Nanobody substitutions against a Bacillus DJ-1/PfpI protein

The surface covered by this nanobody was a largely hydrophobic patch on a Bacillus DJ-1/PfpI domain-containing protein, made up mainly of a helix, the tail following it and an isoleucine-rich loop. All structures and binding outcomes here were computed predictions, not assay results.

Target sequence: MKKILLFVYPTFAEFEITVATALLKKKYEIITAGLTKEMIISETGLQVQPHIELSEVRVEEYEGIIIPGGDEIHMKEAKPLFQLFVNFLSKEN

Starting nanobody: QVQLQESGGGLVQSGGSLRLSCAASRNGSTIIATGWYRQAPGNQRELVASIYDDGRTDYVDSVKGRFTISRDIAENTVYLQMNSLNPEDTAVYYCKGLGRRGVLFMKYWGKGTQVTVSS

Computed backbone of the complex, before any changes:
């Protein structure tokens, strides 16, 4: 089954992803990633355990990525995310 | 659903030029980055050039100075201008787009266009 990556980070806005995940789960496996595997607390207090950390992601396995909004993506999240986008474009598949 | 359509391939003599086009049809998604890949027979597909919505471009060393990637926002089309072509440039050229719809970013591939450079 084809996969979609869901990136989560502290204080992410879970509201922004609910429609996307509901539509996508019919065709895709959704894999949750954080900067680390540590538990993430959403903007409203939901506790989310990532399946993998971002360093484990092989972008060629994924058809796309969901990046929820939040108050701000901090510098420690922004740089790895930019590199992930570059990899999505530059890698074969 | 986004569809990418390449055009502009063909047969050209060494030293010649071709311009490839990658036109995007969209239905709610915006293409925020485009890459051109090529694949010669027996080889792996390789990235040749890329352009991002902020205007940044990148090129593989073997095409720098000969190829130019550009975007026409009004026509929703990305071009690859290929000058000083040589037989080593012979390949199927594919465009790959990264489309955005809200929080969702998806990869899209075109079907490819053949470029053949004769000596």
């Amino acid at each position: 089954m084809k996969k979609i990556l869901l990136f989560v980070y502290p204080t992410f806005a879970e509201f922004e992803i609910t429609v996307a995940t509901a539509l996508l789960k019919k065709k895709y496996e959704i894999i949750t990633a954080g900067l680390t595997k540590e538990m993430i607390i959403s903007e409203t207090g939901l506790q989310v355990q990532p399946h993998i950390e971002l360093s484990e992601v092989r972008v060629e396995e994924y058809e796309g990525i969901i990046i929820p909004g939040g108050d701000e993506i901090h510098m420690k999240e922004a740089k790895p995310l930019f590199q992930l986008f570059v990899n999505f474009l530059s890698k074969e598949n | 659903q986004v569809q990418l359509q390449e055009s502009g391939g063909g047969l050209v003599q060494s030293g010649g030029s071709l311009r490839l086009s990658c036109a995007a049809s969209r239905n709610g998604s915006t293409i925020i980055a485009t890459g051109w890949y090529r694949q010669a027979p027996g080889n792996q597909r390789e990235l040749v050039a890329s352009i991002y919505d902020d205007g940044r471009t990148d090129y593989v060393d073997s095409v720098k100075g000969r190829f130019t990637i550009s975007r026409d926002i009004a026509e929703n089309t990305v071009y690859l201008q290929m000058n000083s072509l040589n037989p080593e440039d012979t390949a199927v050229y594919y465009c790959k787009g990264l489309g955005r719809r809200g929080v969702l970013f998806m990869k899209y591939w075109g079907k490819g266009t053949q470029v053949t450079v004769s000596s």

Numbering ran sequentially along each chain, not by an antibody scheme. Each round altered the template, meaning the best design so far, and was judged against it. Substituted residues always belonged to the binder, and their contact partners to the target.

Round 1 made S50I in CDR2 and K96A in CDR3. S50 grazed target L89, while K96 hydrogen-bonded to the backbone of F88, L89, K91 and N93. The pair was a probable large impairment. A96 only brushed L89, I50 made no lasting contact, and the binder shifted. Alanine cannot replace lysine's bonds at the end of the helix, a likely cause.

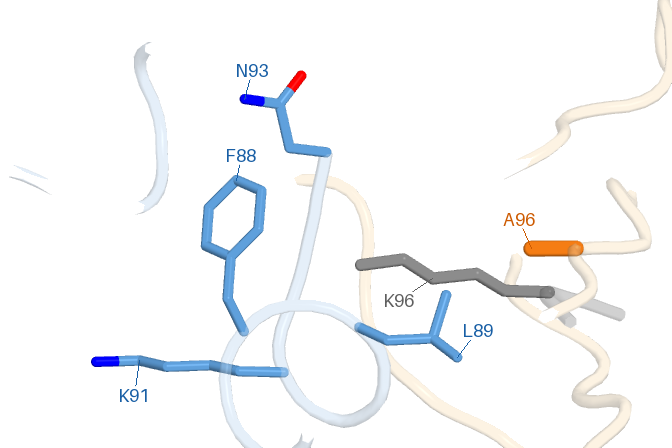
K96A near target F88, L89, K91 and N93, with the old side chain gray, the new one orange and target residues blue. Each close-up shows one of several predicted models, with close polar atoms joined by dashes; some don't hold up in repeat predictions, and the text doesn't count them.

Round 2 combined D54N in CDR2 with L98I and M106R in CDR3. D54 had no stable partner, L98 rested on target F85, and M106 lay against I4, Y28 and E63. Predicted binding surpassed the template's. N54 hydrogen-bonded to E77 and met F82, I98 reached F85, F88 and L89, and R106 made only light contact. Removing a negative charge near E77 and covering more of the helix may both have helped. All three were carried forward.

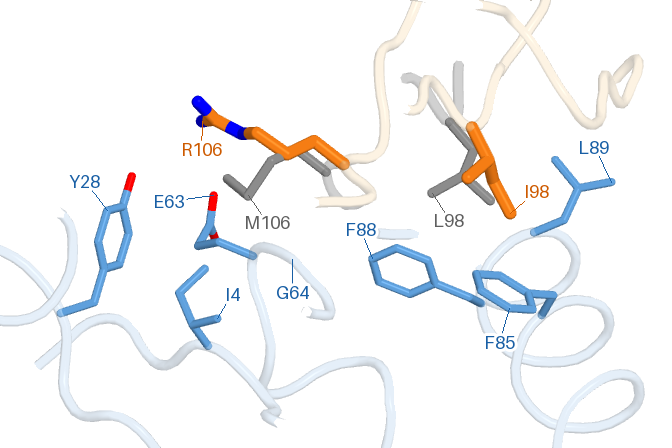
M106R and L98I with target I4, Y28, E63, F85, F88 and L89.

Round 3 tried I32L in CDR1 and N54S. I32 touched target H74 and F85, and N54 contacted E77 and F82. The binder was predicted to grip worse. Both new residues merely skimmed M75, and I98 left F85. Serine was perhaps too short to bond with E77.

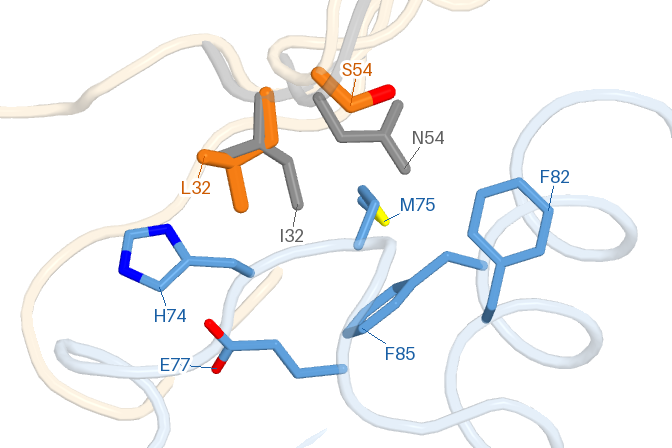
N54S and I32L with target H74, M75, E77, F82 and F85.

Round 4 paired R56H in CDR2 with K107Y in CDR3. R56 leaned on target F82, while K107 bonded to the Y62 backbone and touched F88 and N93. The computed verdict was sharply reduced binding. H56 lost F82, and Y107 traded the Y62 bond for backbone bonds to E63 and F85. Framework Y37 lost its bonds to target S90 and K91, suggesting that the binder sat less well overall.

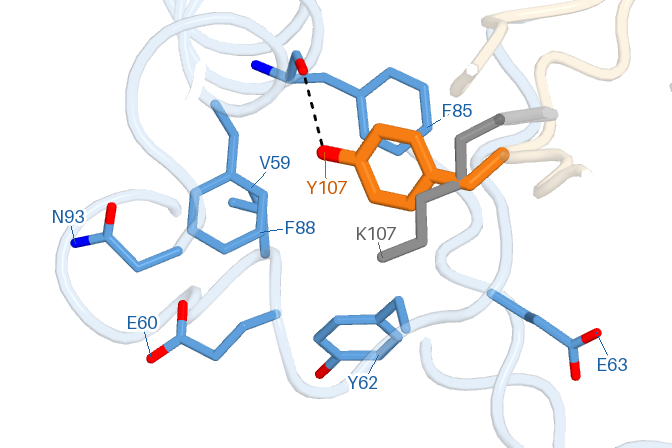
K107Y with target Y62, E63, F85, F88 and N93.

Round 5 introduced F105L and R106W. F105 paired backbones with target I65 and touched I65, I67, G70, H74 and F85, whereas R106 only brushed Y28, E63, G64 and F88. The substitutions greatly reduced predicted affinity. L105 kept the backbone bond but reached only I65 and F85. W106 settled against I4, Y28, E63 and G64, which apparently could not make up for the missing phenyl ring.

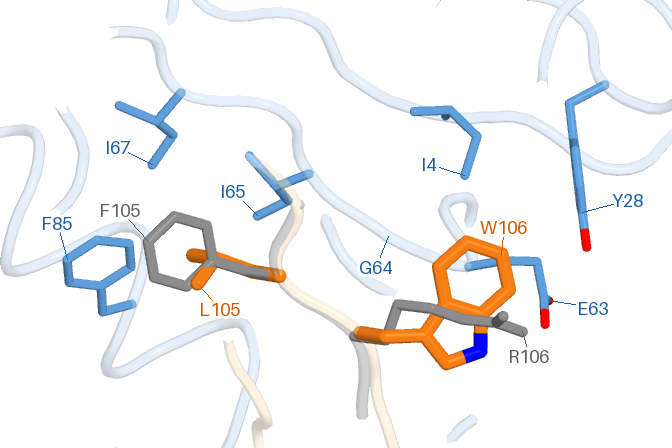
F105L and R106W with target I4, Y28, E63, I65, I67 and F85.

Round 6 brought together I32V, L104I and K107Y. I32 lay against target H74 and F85, L104 in CDR3 against L24, and K107 at Y62, F88 and N93. The probable effect was severe impairment. No reliable binding arrangement emerged, so contacts could not explain it, although K107Y was shared with round 4.

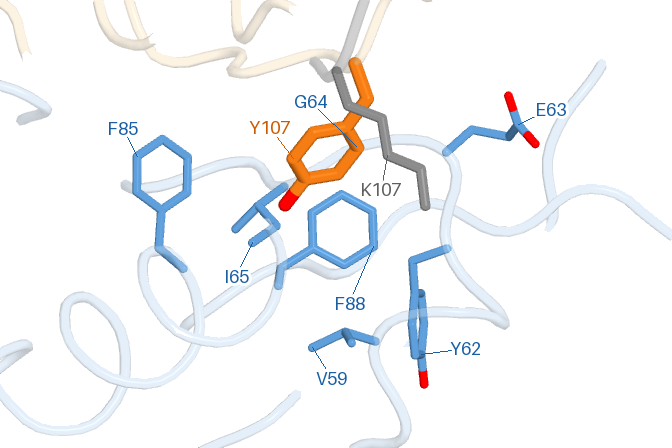
K107Y with target V59, Y62, E63, F85 and F88.

Round 7 made Y52E in CDR2 and I98L. Y52 covered target F82, V86 and L89, and I98 covered F85, F88 and L89. Modelled binding trailed the template's by a wide margin, with no trustworthy placement. Leucine had been tolerated at 98 in the starting design, so a charge against the hydrophobic helix face was the likelier problem.

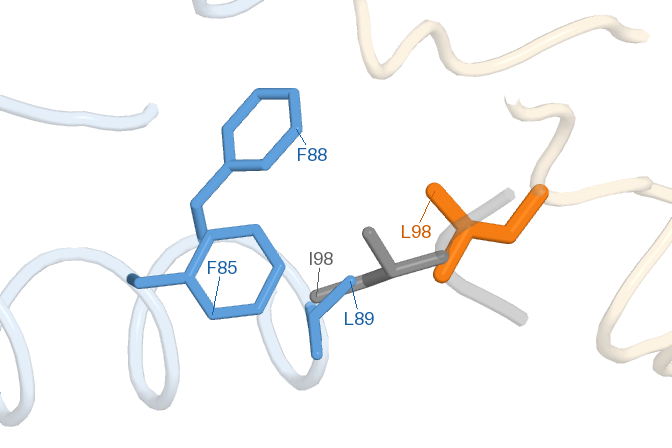
I98L with target F85, F88 and L89.

Round 8 tested I32F and G35T in CDR1, with R106N. I32 contacted target H74 and F85, G35 grazed L89, and R106 sat loosely near E63. The binder was expected to grip far worse. F32 kept only F85, while T35 and N106 remained marginal. Binder Y37 and R45 lost contacts with the target's tail, perhaps because added bulk in CDR1 disturbed the fit.

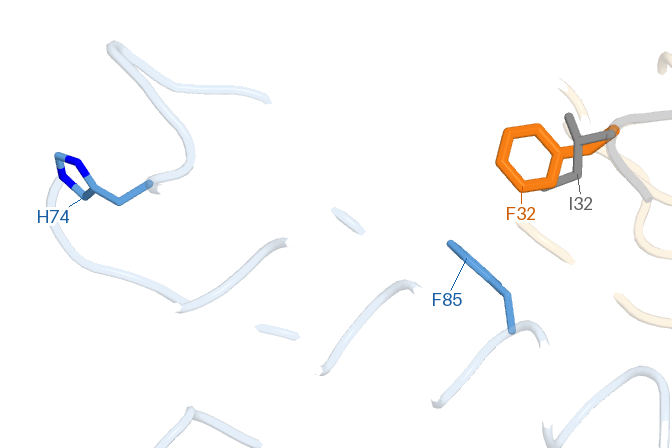
I32F with target H74 and F85.

Round 9 combined Y52G and R106L. Y52 lay across target F82, V86 and L89, and R106 lightly touched the area around Y28 and E63. The predicted verdict was much weaker binding. The model could not place the binder with confidence. As in round 7, removing the tyrosine ring plausibly cost important packing on the helix.

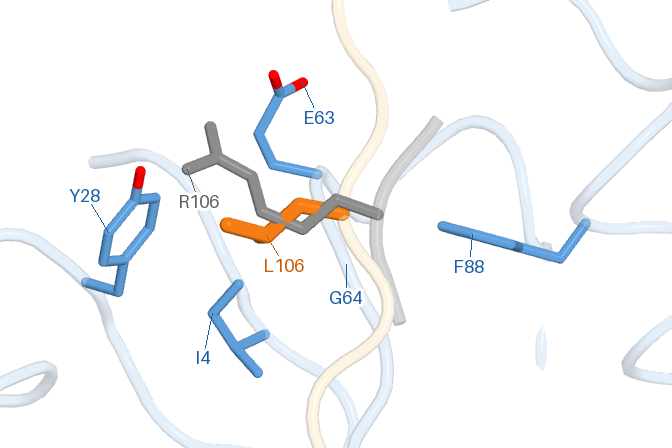
R106L with target I4, Y28, E63, G64 and F88.

Round 10 tried N54D and L104F. N54 bonded to target E77 and touched F82, while L104 met L24. The substitutions lowered computed affinity. F104 added contacts with I4 and G64, but D54 lost E77 and barely reached F82. Repulsion between aspartate and glutamate would fit both this result and round 2.

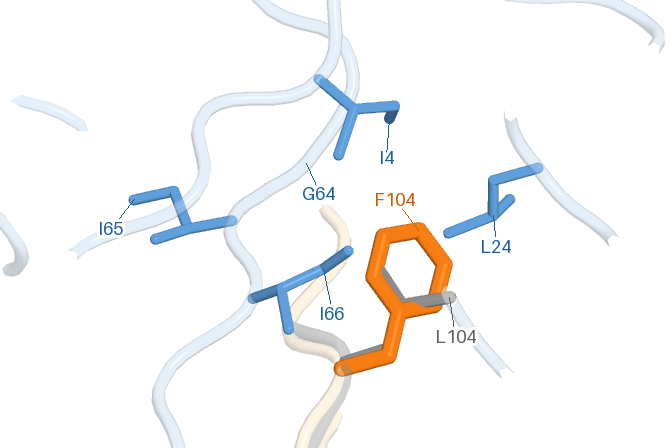
L104F with target I4, L24, G64, I65 and I66.

Round 11 made I98V, F105I and R106F. I98 touched target F85, F88 and L89, F105 spanned I65, I67, G70, H74 and F85, and R106 was loosely engaged near E63. The set was a probable impairment. V98 lost F85, I105 gained F88 but gave up G70 and H74, and F106 hardly touched the target. The smaller side chains may have filled the space between loop and helix less well.

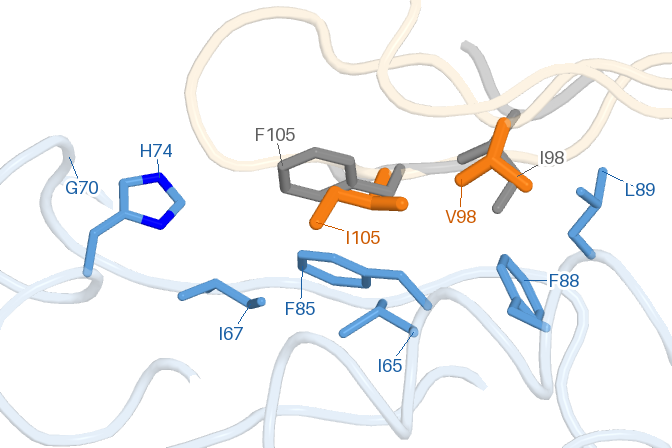
F105I and I98V with target I65, I67, H74, F85, F88 and L89.

Round 12 paired I98V with L104K. I98 sat on target F85, F88 and L89, and L104 on L24. Predicted binding fell far below the template's, and no dependable complex formed. Since the previous I98V variant had still docked, a charged lysine facing hydrophobic L24 was the stronger suspect.

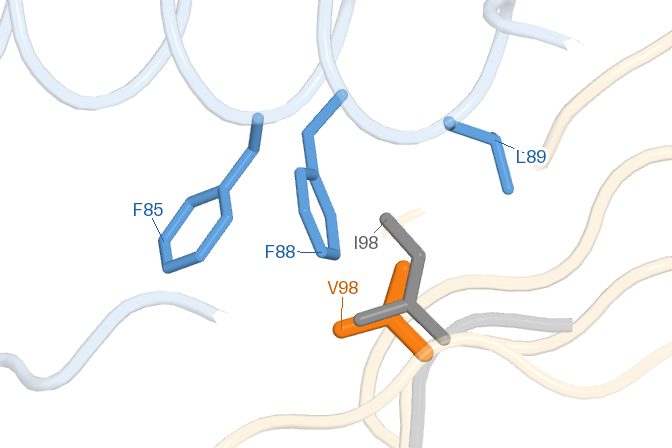
I98V with target F85, F88 and L89.

Round 13 introduced R100K and L104I, both in CDR3. R100 lay against target D71, and L104 against L24. The binder was predicted to grip better. K100 formed a salt bridge with D71, and I104 reached A20 as well as L24. Either gain could have been responsible, and both substitutions entered the template. Contacts with H74 disappeared, suggesting they were dispensable, and round 6 now seemed less likely to reflect L104I.

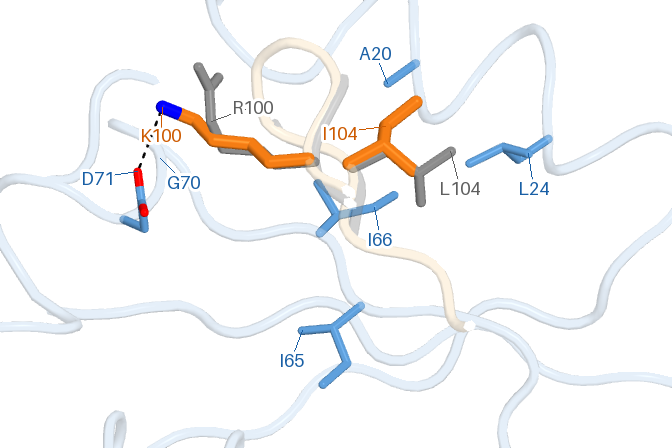
L104I and R100K with target A20, L24, I66 and D71.

Round 14 tested G35Y and F105D. G35 grazed target L89, while F105 paired backbones with I65 and touched I67, G70, D71 and F85. The computed verdict was greatly reduced binding, without a credible docked position. Aspartate would have put a charge among hydrophobic residues and near D71, and tyrosine may not have fitted in glycine's space.

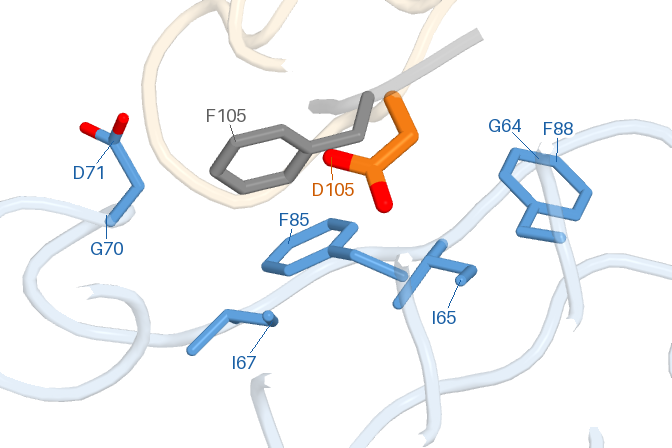
F105D, laid onto the earlier design's pose, with target I65, I67, D71 and F85.

Round 15 combined G35E with G102N and V103L in CDR3. G35 and G102 lightly touched target L89 and G70, respectively, and V103 contacted I66 and I67, pairing backbones with the latter. The substitutions sharply reduced predicted affinity. No reliable model was available to explain why, though every variant that enlarged G35 had fared badly.

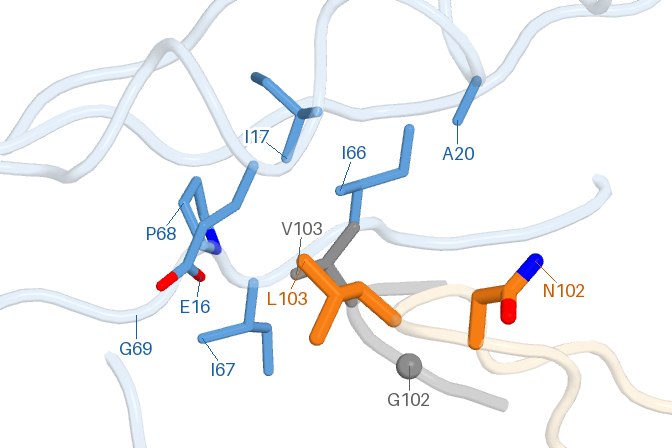
V103L and G102N with target A20, I66, I67, P68 and G69.

Round 16 made S50N and K96R. S50 brushed target L89, and K96 bonded to the backbone of F88, L89 and K91. A large impairment was probable, and the binder's position was uncertain. Arginine kept the charge, but its broad tip may not have suited the helix end. As in round 1, the change at 50 prevented a firm assignment.

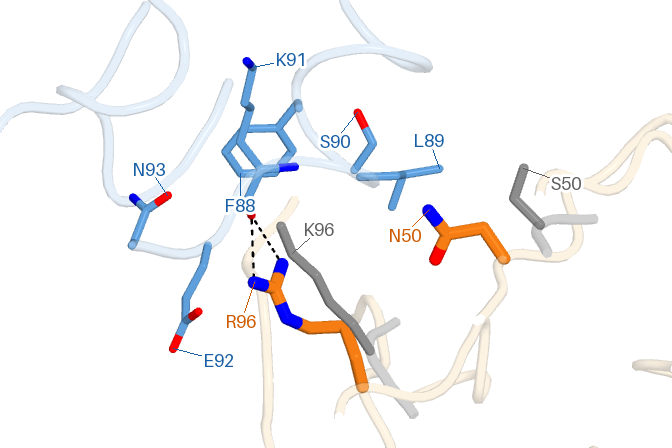
K96R and S50N with target F88, L89, S90, K91 and N93.

Round 17 tried A33G in CDR1 and K107R. A33 grazed target L89, while K107 bonded to N93 and the Y62 backbone and touched F88. Modelled binding surpassed the template's. G33 stayed marginal, and R107 bonded to the backbone of both V59 and Y62, though it lost the N93 bond. Binder I104 moved from target A20 toward G64 and I66, and V103 released I67. Arginine's wider hydrogen-bonding reach may have helped, but its effect was not separated from A33G. Both were kept.

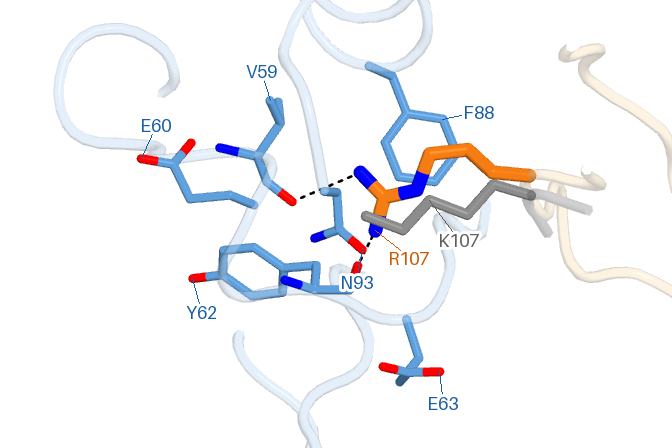
K107R with target V59, E60, Y62, E63, F88 and N93.

The best design carried A33G, D54N, L98I, R100K, L104I, M106R and K107R. It was predicted to bind far better than the start, with a confidently modelled interface.

Final nanobody: QVQLQESGGGLVQSGGSLRLSCAASRNGSTIIGTGWYRQAPGNQRELVASIYDNGRTDYVDSVKGRFTISRDIAENTVYLQMNSLNPEDTAVYYCKGIGKRGVIFRRYWGKGTQVTVSS

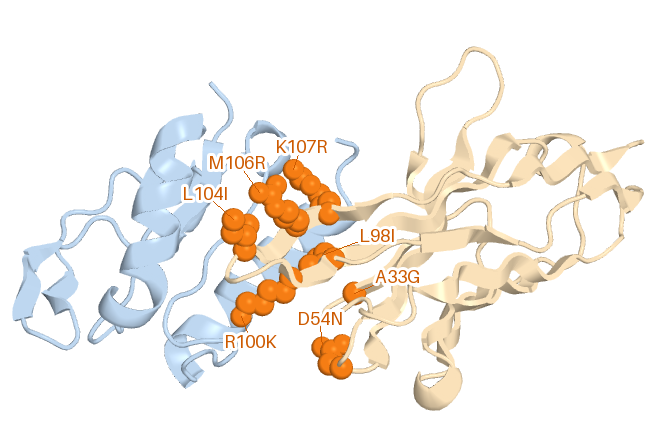
The final complex, with the target pale blue, the binder pale orange and side chains differing from the start as orange spheres.

The predictions favored hydrophobic cover for the target helix at F82, F85, V86, F88 and L89, supplied by binder I32, I98 and aromatic Y52. The target's I65 to I67 stretch and L24 suited binder V103, I104 and F105, the last providing both a ring and a backbone bond. Exposed target backbone suited hydrogen-bond donors, with binder K96 and Y37 at the helix end and R107 at V59 and Y62. Neutral asparagine was preferred at binder position 54, and the improved designs kept positive residues at 100 and 106, although neither was a main contact in the final model.

The predictions disfavored variants with charges at binder positions 52, 104 or 105, smaller side chains at 52, 98 or 105, anything larger than glycine at 35, tyrosine at 107, or replacement of S50 and K96 together. Because substitutions always came in groups, these preferences were inferences rather than isolated effects.